# Side-chain swaps in a nanobody designed against the uS3 KH domain

The target was the KH type-2 domain of small ribosomal subunit protein uS3 from *Chlorobium chlorochromatii*.

Target sequence: IRNYVLARLKKERAGIARINIERTTKHVKINIYAARPGAVVGRKGEEINNLSQELSRIIGKEVKIDVVEVI

Starting nanobody, numbered sequentially: QVQLQESGGGLVMTGGSLRLSCAVSGRTSNVALVAWFRQAPGKEREFVSGMNWDDGSTYSADSVKDRFTISRDKTKNTVYLQMNSLKPEDTAVYYCAANLFYYRSGRYDSDYYAYWGQGTQVTVSS

Structure prediction before any mutation:
């Protein structure tokens, strides 16, 4: 999961510091810590919405992505 | 592919109440945030009230937090905005918006919501 997210998001442009993955009985939560969260989110959230749907399809569970700004 | 449709707008007197509905359909499995925005003539679109779909927690603009309540019906995939003690300054087109991700610092900003309804007019008269 982590490697797929990093490849999909062009990690260098976003300044991704870390990715935490939490699994619950209902869903997978992915916390993305980035210096430039706008690059992760994309135009009107398009990139991250697409990633959410792709991962949900692959994993077979609900995927919730949380984008967190870091300094 | 998420579709949003607002309803429940109309004309109401100052001090009155109105409940808006937002039906959420399509690929709803990953919905994370649902929020209401409004836009008065000649003004920018402004945040009103929103909800975290997973835990049901809500967040509202200070100007409405004591008068407006956001809620949902899990079985109908519908979000409601109960508006009480309405004032003429609440007159606007109200929009429902949604996202498939959480972005804490951006959740108040209309630029970070990907899916929008067509809007419903609320008019509060004196």
């Amino acid at each position: 999961i982590r490697n797929y997210v990093l490849a999909r998001l062009k990690k260098e442009r976003a300044g991704i510091a870390r990715i935490n993955i939490e699994r619950t009985t209902k869903h997978v939560k992915i916390n993305i810590y980035a210096a430039r969260p706008g690059a992760v989110v994309g135009r009107k959230g398009e990139e991250i919405n697409n990633l959410s749907q792709e991962l949900s399809r692959i994993i077979g569970k609900e995927v919730k992505i949380d984008v967190v700004e870091v300094i | 592919q998420v579709q949003l449709q607002e309803s429940g707008g109309g004309l109401v007197m100052t001090g009155g109440s109105l409940r808006l509905s937002c039906a959420v359909s399509g690929r709803t499995s990953n919905v994370a945030l649902v929020a209401w925005f409004r836009q008065a003539p000649g003004k920018e679109r402004e945040f009103v009230s929103g909800m975290n779909w997973d835990d049901g927690s809500t967040y509202s603009a200070d100007s409405v937090k004591d008068r407006f309540t956001i809620s949902r019906d899990k079985t109908k995939n519908t979000v409601y905005l109960q508006m009480n003690s309405l004032k003429p300054e609440d007159t606007a087109v109200y929009y429902c918006a949604a996202n498939l991700f959480y972005y804490r610092s951006g959740r108040y900003d209309s630029d970070y919501y990907a899916y929008w309804g067509q809007g419903t007019q609320v008019t509060v008269s004196s």

All structures and outcomes here were computed predictions of binding, not measurements.

## Valine 31 to leucine, leucine 100 to isoleucine, phenylalanine 101 to proline and tyrosine 113 to phenylalanine

These swaps, one in CDR1 and three in CDR3, made the nanobody less likely to bind, by the model, and the starting design remained the baseline. No reliable pose emerged. Originally, Phe101 lay against target Val41, Gly45, Ile48, Asn49 and Ile65, while the backbones of Val31 and Leu100 hydrogen-bonded to target Lys64 and Asn49. Tyr113 only grazed target Lys44. Proline removes an aromatic ring and constrains the backbone, a plausible cause, although no swap was isolated.

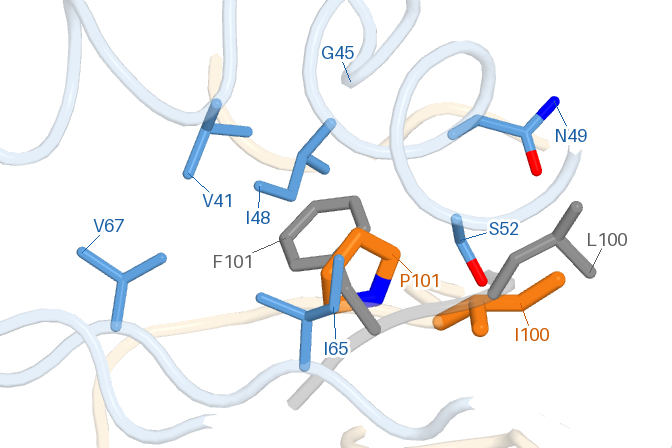
Phenylalanine 101 to proline and leucine 100 to isoleucine near target Val41, Asn49 and Ile65, with old side chains gray, new ones orange and target residues blue. Only one of the repeated predictions is pictured each time, with dashes for its possible hydrogen bonds; the description keeps to bonds found in a majority of the models.

## Arginine 104 to glycine

This CDR3 swap left the predicted likelihood of binding about the same and was not kept. Arginine and glycine both merely brushed target Val67, suggesting that the long, charged side chain contributed little. Elsewhere, binder Asn30 gained contact with target Val63, and binder Val31 lost its backbone hydrogen bond to Lys64.

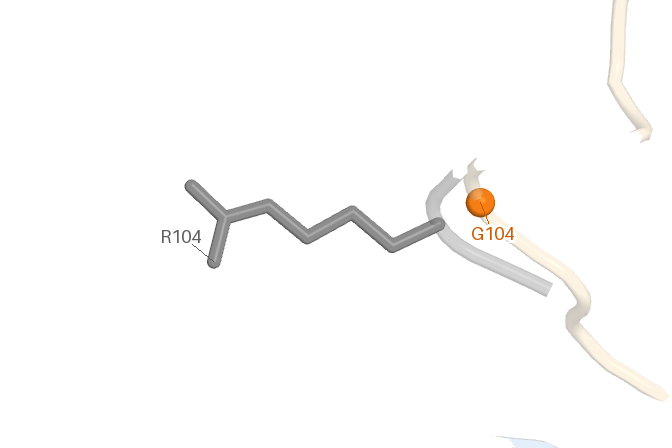
Arginine 104 to glycine, with no target residue close enough to draw.

## Alanine 114 to glycine

With glycine at this CDR3 position, the variant was more likely to bind, by the model, and became the baseline. Ala114 had scarcely reached target Lys44 and Asn49, whereas Gly114 formed a backbone-to-backbone hydrogen bond with Lys44, in a target loop. Removing the methyl group may have allowed a closer approach or a new backbone conformation. Binder Ser29 and Asn30 also gained contacts with target Glu62 and Val63.

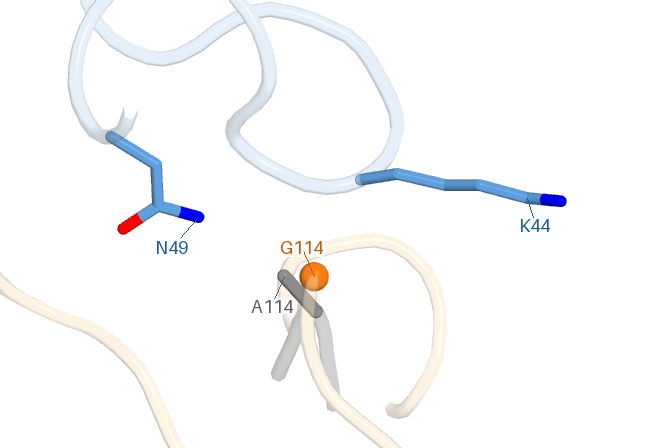
Alanine 114 to glycine beside target Lys44 and Asn49.

## Tyrosine 103 to serine

The model rated this CDR3 variant less likely to bind, so tyrosine stayed. Its ring had covered target Pro37 and Val41, in a helix, and Val67, in a strand. Serine retained only a glancing contact with Val67, probably leaving that hydrophobic patch exposed.

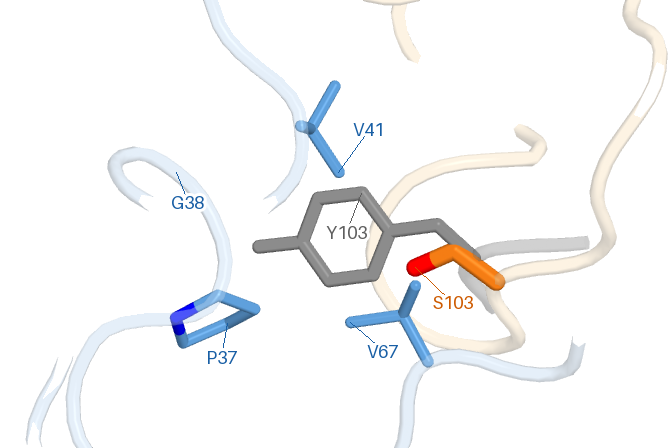
Tyrosine 103 to serine near target Pro37, Gly38, Val41 and Val67.

## Phenylalanine 101 to isoleucine

Binding became far less likely, by the model, with isoleucine here, and the swap was dropped. Phe101 had bridged the target's helical Val41, Ile48 and Asn49, loop Gly45 and strand Ile65; the variant could not be placed with confidence. Isoleucine is hydrophobic but shorter and branched near the backbone, so this site apparently required shape as well as nonpolar character.

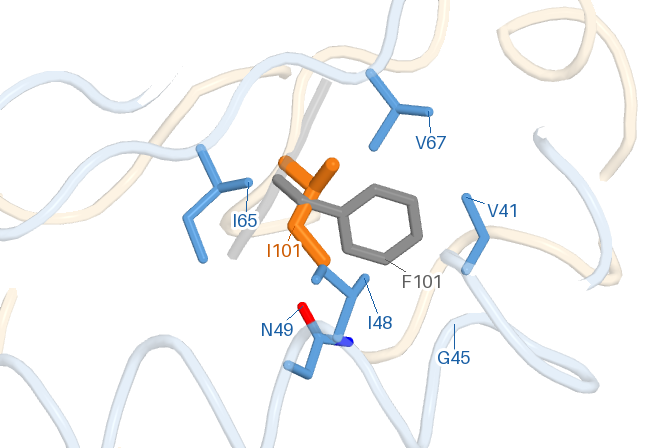
Phenylalanine 101 to isoleucine among target Val41, Ile48, Asn49 and Ile65.

## Glycine 114 to aspartate

Aspartate made the nanobody much less likely to bind in the model, and glycine was retained. No dependable pose was found in place of the one that bonded Gly114 to the backbone of target Lys44. Together with the alanine comparison, this suggested little room for a side chain, even an acidic one beside a lysine.

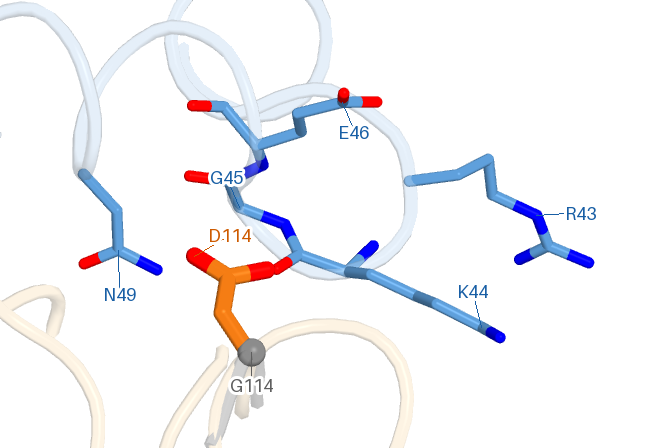
Glycine 114 to aspartate, laid onto the earlier design's pose, near target Arg43, Lys44, Glu46 and Asn49.

## Tyrosine 102 to leucine

By the model, this CDR3 variant was about as likely to bind as the baseline, which stood. Like tyrosine, leucine formed backbone hydrogen bonds with target Ile65 and Val67 and rested against Asp66. Such strand pairing uses main-chain atoms, which may explain why the ring was dispensable. A new hydrogen bond from binder Ser105 to target Glu69 brought no evident benefit.

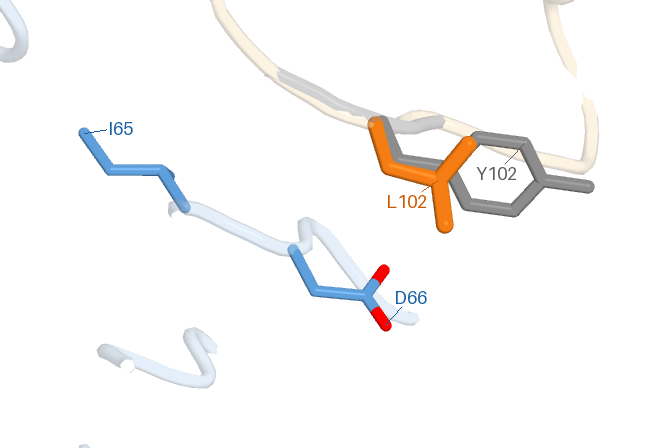
Tyrosine 102 to leucine beside target Ile65 and Asp66.

## Aspartate 54 to glutamate

Lengthening this CDR2 side chain made no real difference to the modelled chance of binding, and it was not adopted. Asp54 had only a marginal contact with target Lys64 in this baseline, while Glu54 formed a salt bridge with target Lys29. Exposed ion pairs compete with water and often add little.

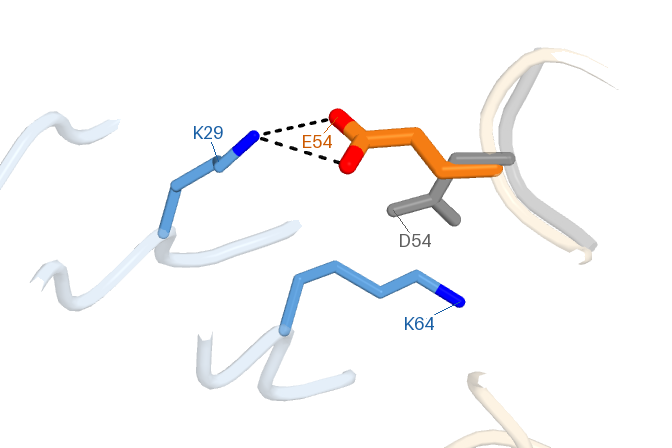
Aspartate 54 to glutamate near target Lys29 and Lys64.

## Asparagine 99 to tyrosine

This CDR3 variant was far less likely to bind, according to the model, and was set aside. Asn99 had hydrogen-bonded to Asn49 on a target helix, and tyrosine yielded no trustworthy pose. The bulky ring probably could not reproduce the compact amide's bonding geometry.

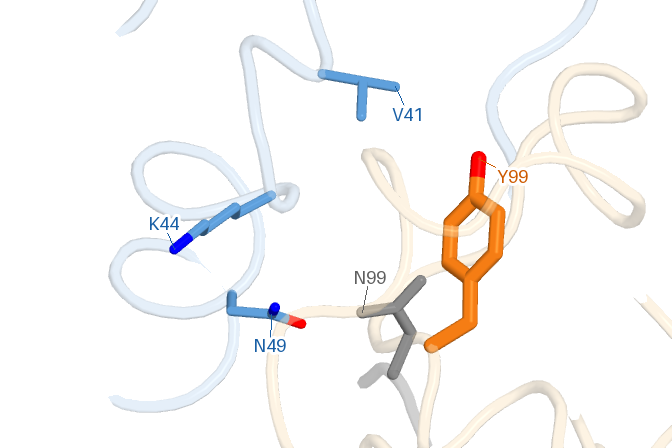
Asparagine 99 to tyrosine, laid onto the earlier design's pose, near target Val41, Lys44 and Asn49.

## Phenylalanine 101 to threonine

Threonine sharply lowered the predicted likelihood of binding, so Phe101 remained. The complex again had no well-defined arrangement. Small and partly polar, threonine presumably could not fill the space among target Val41, Ile48 and Ile65, consistent with the isoleucine result.

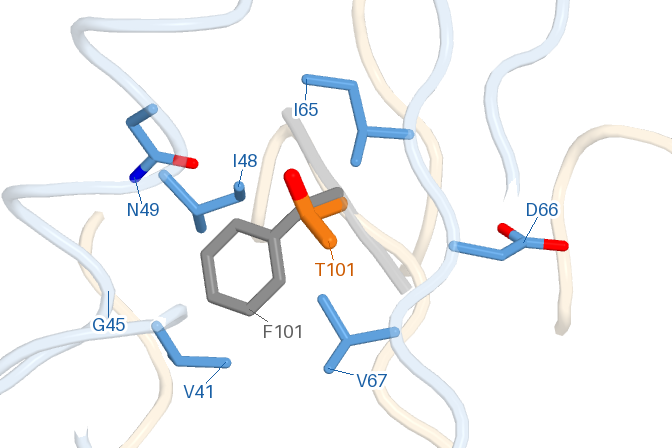
Phenylalanine 101 to threonine among target Val41, Ile48, Ile65 and Val67.

## Asparagine 99 to aspartate

The model judged the aspartate variant much less likely to bind, and the baseline was unchanged. No credible pose was obtained. Aspartate matches asparagine in size but adds a charge and cannot donate a side-chain hydrogen bond. Since tyrosine also fared badly, the contact with target Asn49 seemed to need both the size and the chemistry of the amide.

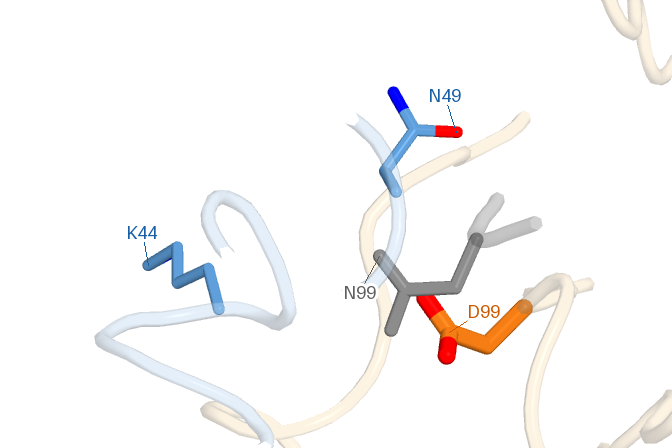
Asparagine 99 to aspartate near target Lys44 and Asn49.

## Tyrosine 102 to tryptophan

Tryptophan made binding more likely, by the model, and was carried forward. It preserved the backbone bonds to target Ile65 and Val67 and the contact with Asp66, while binder Leu100 lost its packing against Asn49. These contacts did not explain the gain, though the larger ring may have covered the strand more fully.

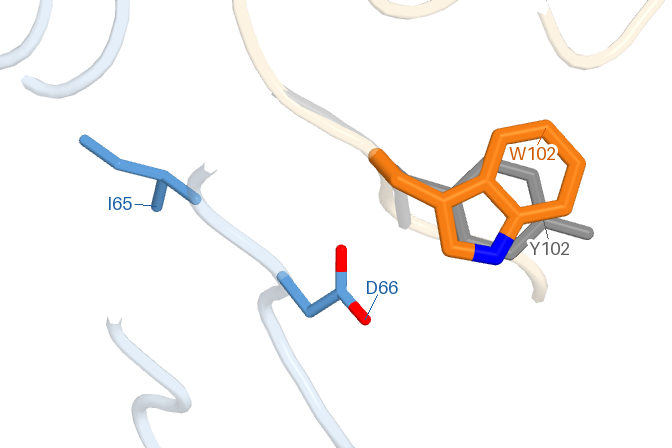
Tyrosine 102 to tryptophan beside target Ile65 and Asp66.

## Tryptophan 102 to glycine

Without this side chain, the nanobody was far less likely to bind in the model, so Trp102 stayed. The backbone pairing survived, but contact with target Asp66 disappeared. Binder Leu100 shifted its packing from target Ser52 to Asn49, Tyr103 lost contact with Gly38, and Gln1 lost a hydrogen bond to Gln53. Given that leucine and tyrosine were tolerated, a substantial side chain probably served to cover the strand and steady CDR3.

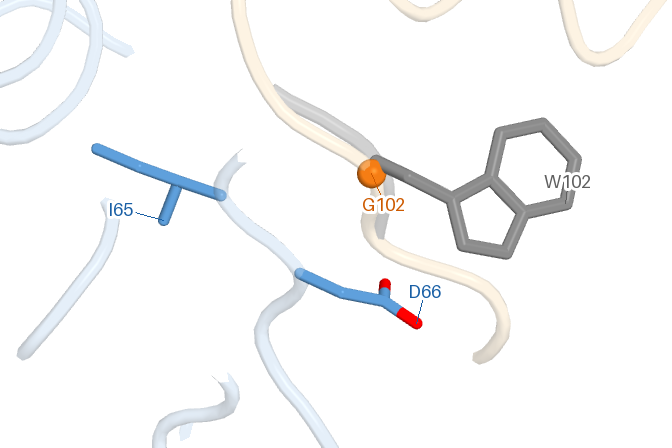
Tryptophan 102 to glycine beside target Ile65 and Asp66.

## Tyrosine 103 to serine, serine 105 to proline, glycine 106 to leucine and tyrosine 112 to lysine

Together, these CDR3 swaps made the variant far more likely to bind, by the model, and all entered the baseline. Tyr103 had covered target Pro37, Gly38, Val41 and Val67 and bonded to the Gly38 backbone; Ser103 instead nestled against Val67 and bonded to its backbone. Leu106 took over Pro37, Gly38 and Val41, where glycine had made no lasting contact. Pro105 lay against Pro37 and Glu69, the latter only skimmed by Ser105. Lys112 kept tyrosine's contacts with Gly38 and Val41 but not Gly42.

Ser103 alone had been unfavorable, so its neighbors probably compensated by covering the vacated patch. No single swap could be credited.

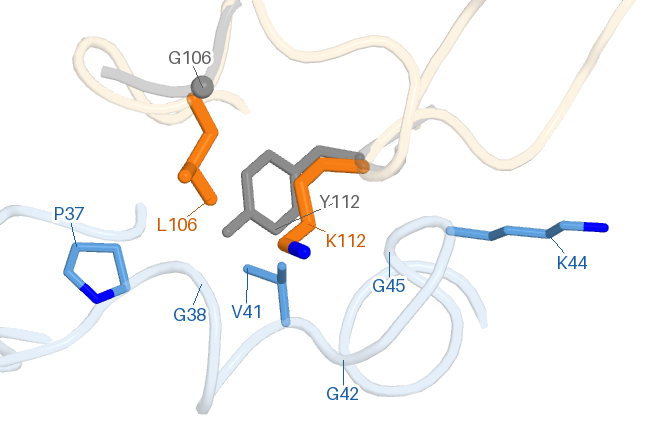
Tyrosine 112 to lysine and glycine 106 to leucine near target Pro37, Gly38, Val41 and Gly42.

## Tyrosine 113 to phenylalanine

Removing this CDR3 hydroxyl left the nanobody much less likely to bind, by the model, and it was not pursued. Both rings only grazed target Lys44, so direct contacts offered no explanation. Elsewhere, binder Ser103 lost its hold on target Val67 and Leu100 its bond to Ser52, although Arg104 gained a salt bridge with Asp66 and Ser29 reached Glu62 and Lys64. The hydroxyl may have supported the conformation of CDR3.

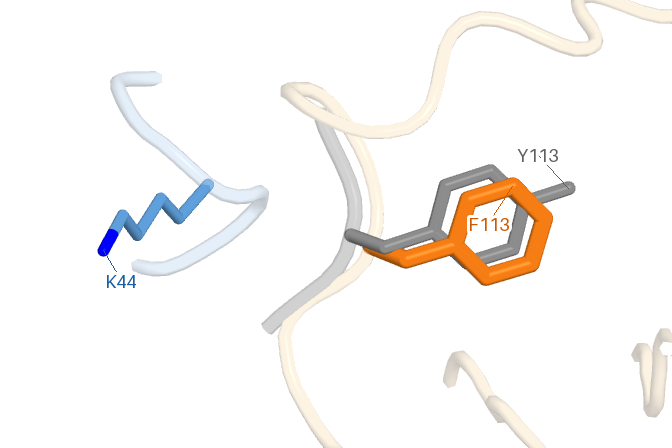
Tyrosine 113 to phenylalanine near target Lys44.

## Tyrosine 108 to aspartate

The predicted chance of binding fell with this CDR3 swap, and tyrosine was kept. Neither residue touched the target consistently, and binder Gln1 and Ser29 actually gained contacts. The interface therefore did not account for the decline; an effect on the loop's own structure was possible.

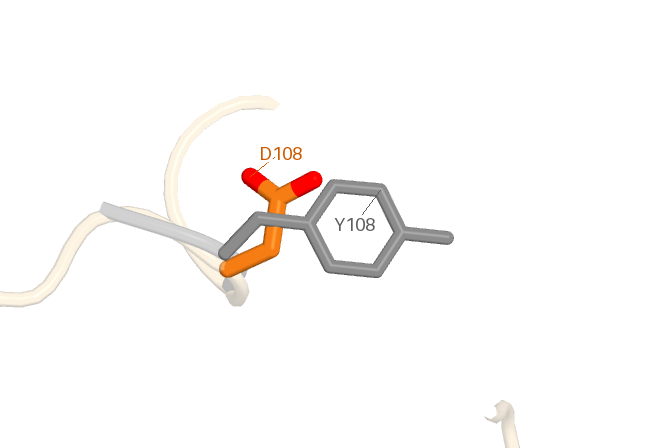
Tyrosine 108 to aspartate, with no target residue close enough to draw.

## Asparagine 30 to tyrosine, leucine 100 to phenylalanine, leucine 106 to glycine and aspartate 111 to leucine

This combination was far less likely to bind in the model and was discarded. Its pose was unresolved. In the baseline, Asn30 of CDR1 had hydrogen-bonded to target Ser52 and Val63, Leu100 had fitted against Ser52 and Gln53, Leu106 had covered the Pro37 patch, and Asp111 had paired with the Lys44 backbone. Crowding near Ser52 or uncovering the patch could have contributed, but the effects were inseparable.

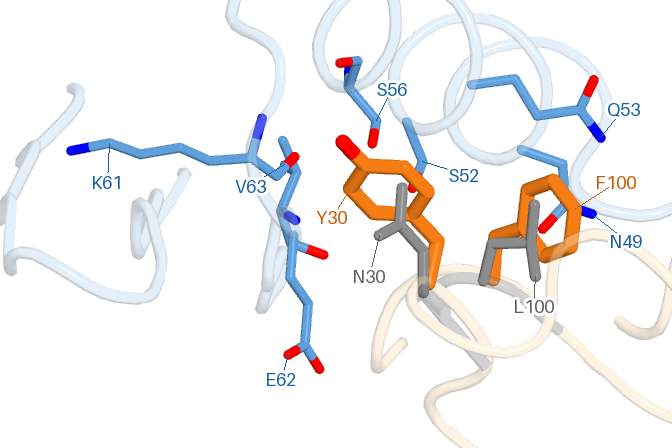
Asparagine 30 to tyrosine and leucine 100 to phenylalanine, laid onto the earlier design's pose, near target Asn49, Ser52, Gln53 and Val63.

## Serine 103 to glycine, leucine 106 to aspartate, aspartate 111 to glutamate and tyrosine 113 to tryptophan

By the model, these CDR3 swaps made binding much less likely, and none was retained. Gly103 lost serine's hydrogen bond to target Val67, and Asp106 hardly reached Pro37 and Val41. Glu111 preserved the backbone bond to Lys44, while Trp113 stayed peripheral. Binder Pro105 and Lys112 also lost contact with target Pro37 and Gly38. Placing a charge against the hydrophobic patch was a plausible, though unisolated, cause.

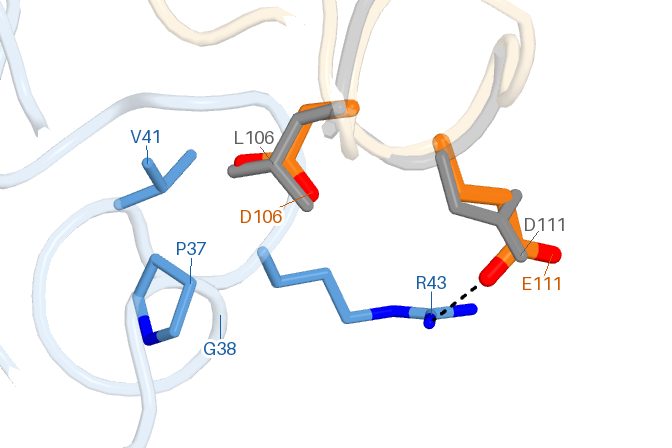
Leucine 106 to aspartate and aspartate 111 to glutamate near target Pro37, Gly38, Val41 and Arg43.

## Tyrosine 115 to glutamine

Glutamine at this CDR3 position gave a variant far less likely to bind, by the model, and the baseline held. Tyr115 had leaned on target Asn49 and hydrogen-bonded to Gln53; the variant had no convincing pose. Glutamine can form hydrogen bonds but probably lacked the ring's reach and flat surface.

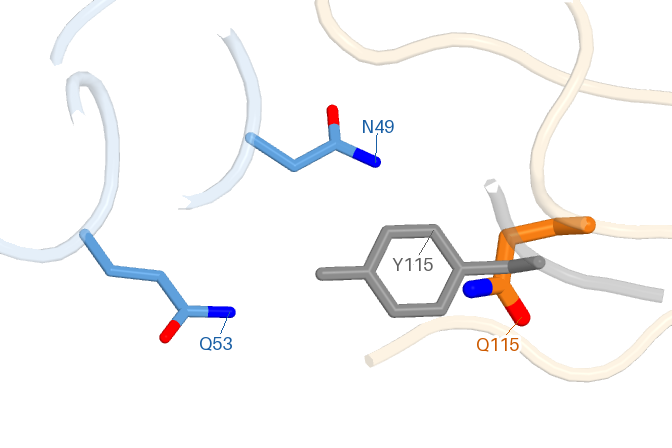
Tyrosine 115 to glutamine beside target Asn49 and Gln53.

## The resulting design and the target's preferences

The best design carried Trp102, Ser103, Pro105, Leu106, Lys112 and Gly114. By the model, it was far more likely to bind than the starting nanobody, and its interface was confidently predicted.

Final sequence: QVQLQESGGGLVMTGGSLRLSCAVSGRTSNVALVAWFRQAPGKEREFVSGMNWDDGSTYSADSVKDRFTISRDKTKNTVYLQMNSLKPEDTAVYYCAANLFWSRPLRYDSDKYGYWGQGTQVTVSS

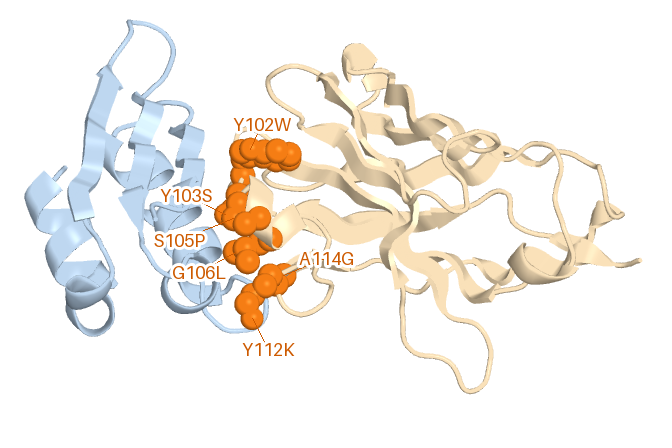
The final complex, with the target pale blue, the binder pale orange and side chains that differ from the start as orange spheres.

The predictions favored an interface carried mainly by CDR3. Binder position 101 called for phenylalanine among target Val41, Ile48 and Ile65. Position 102 called for a large side chain, preferably tryptophan, on a backbone paired with the target strand. The Pro37, Gly38 and Val41 patch favored nonpolar cover, supplied by Tyr103 or, better, by Pro105 and Leu106 alongside Ser103 and Lys112.

Target Asn49 and Gln53 were best served by the amide of binder Asn99 and the phenolic ring of Tyr115, and the Lys44 loop by glycine at 114. Binder Asn30 and Leu100 engaged the Ser52 region, although neither was varied alone.

The predictions argued against smaller, branched residues at 101, glycine at 102, bulk or charge at 99 and 114, and uncovering the hydrophobic patch. They also favored keeping Tyr108 and Tyr113 despite their minimal target contact, whereas a new peripheral salt bridge offered little.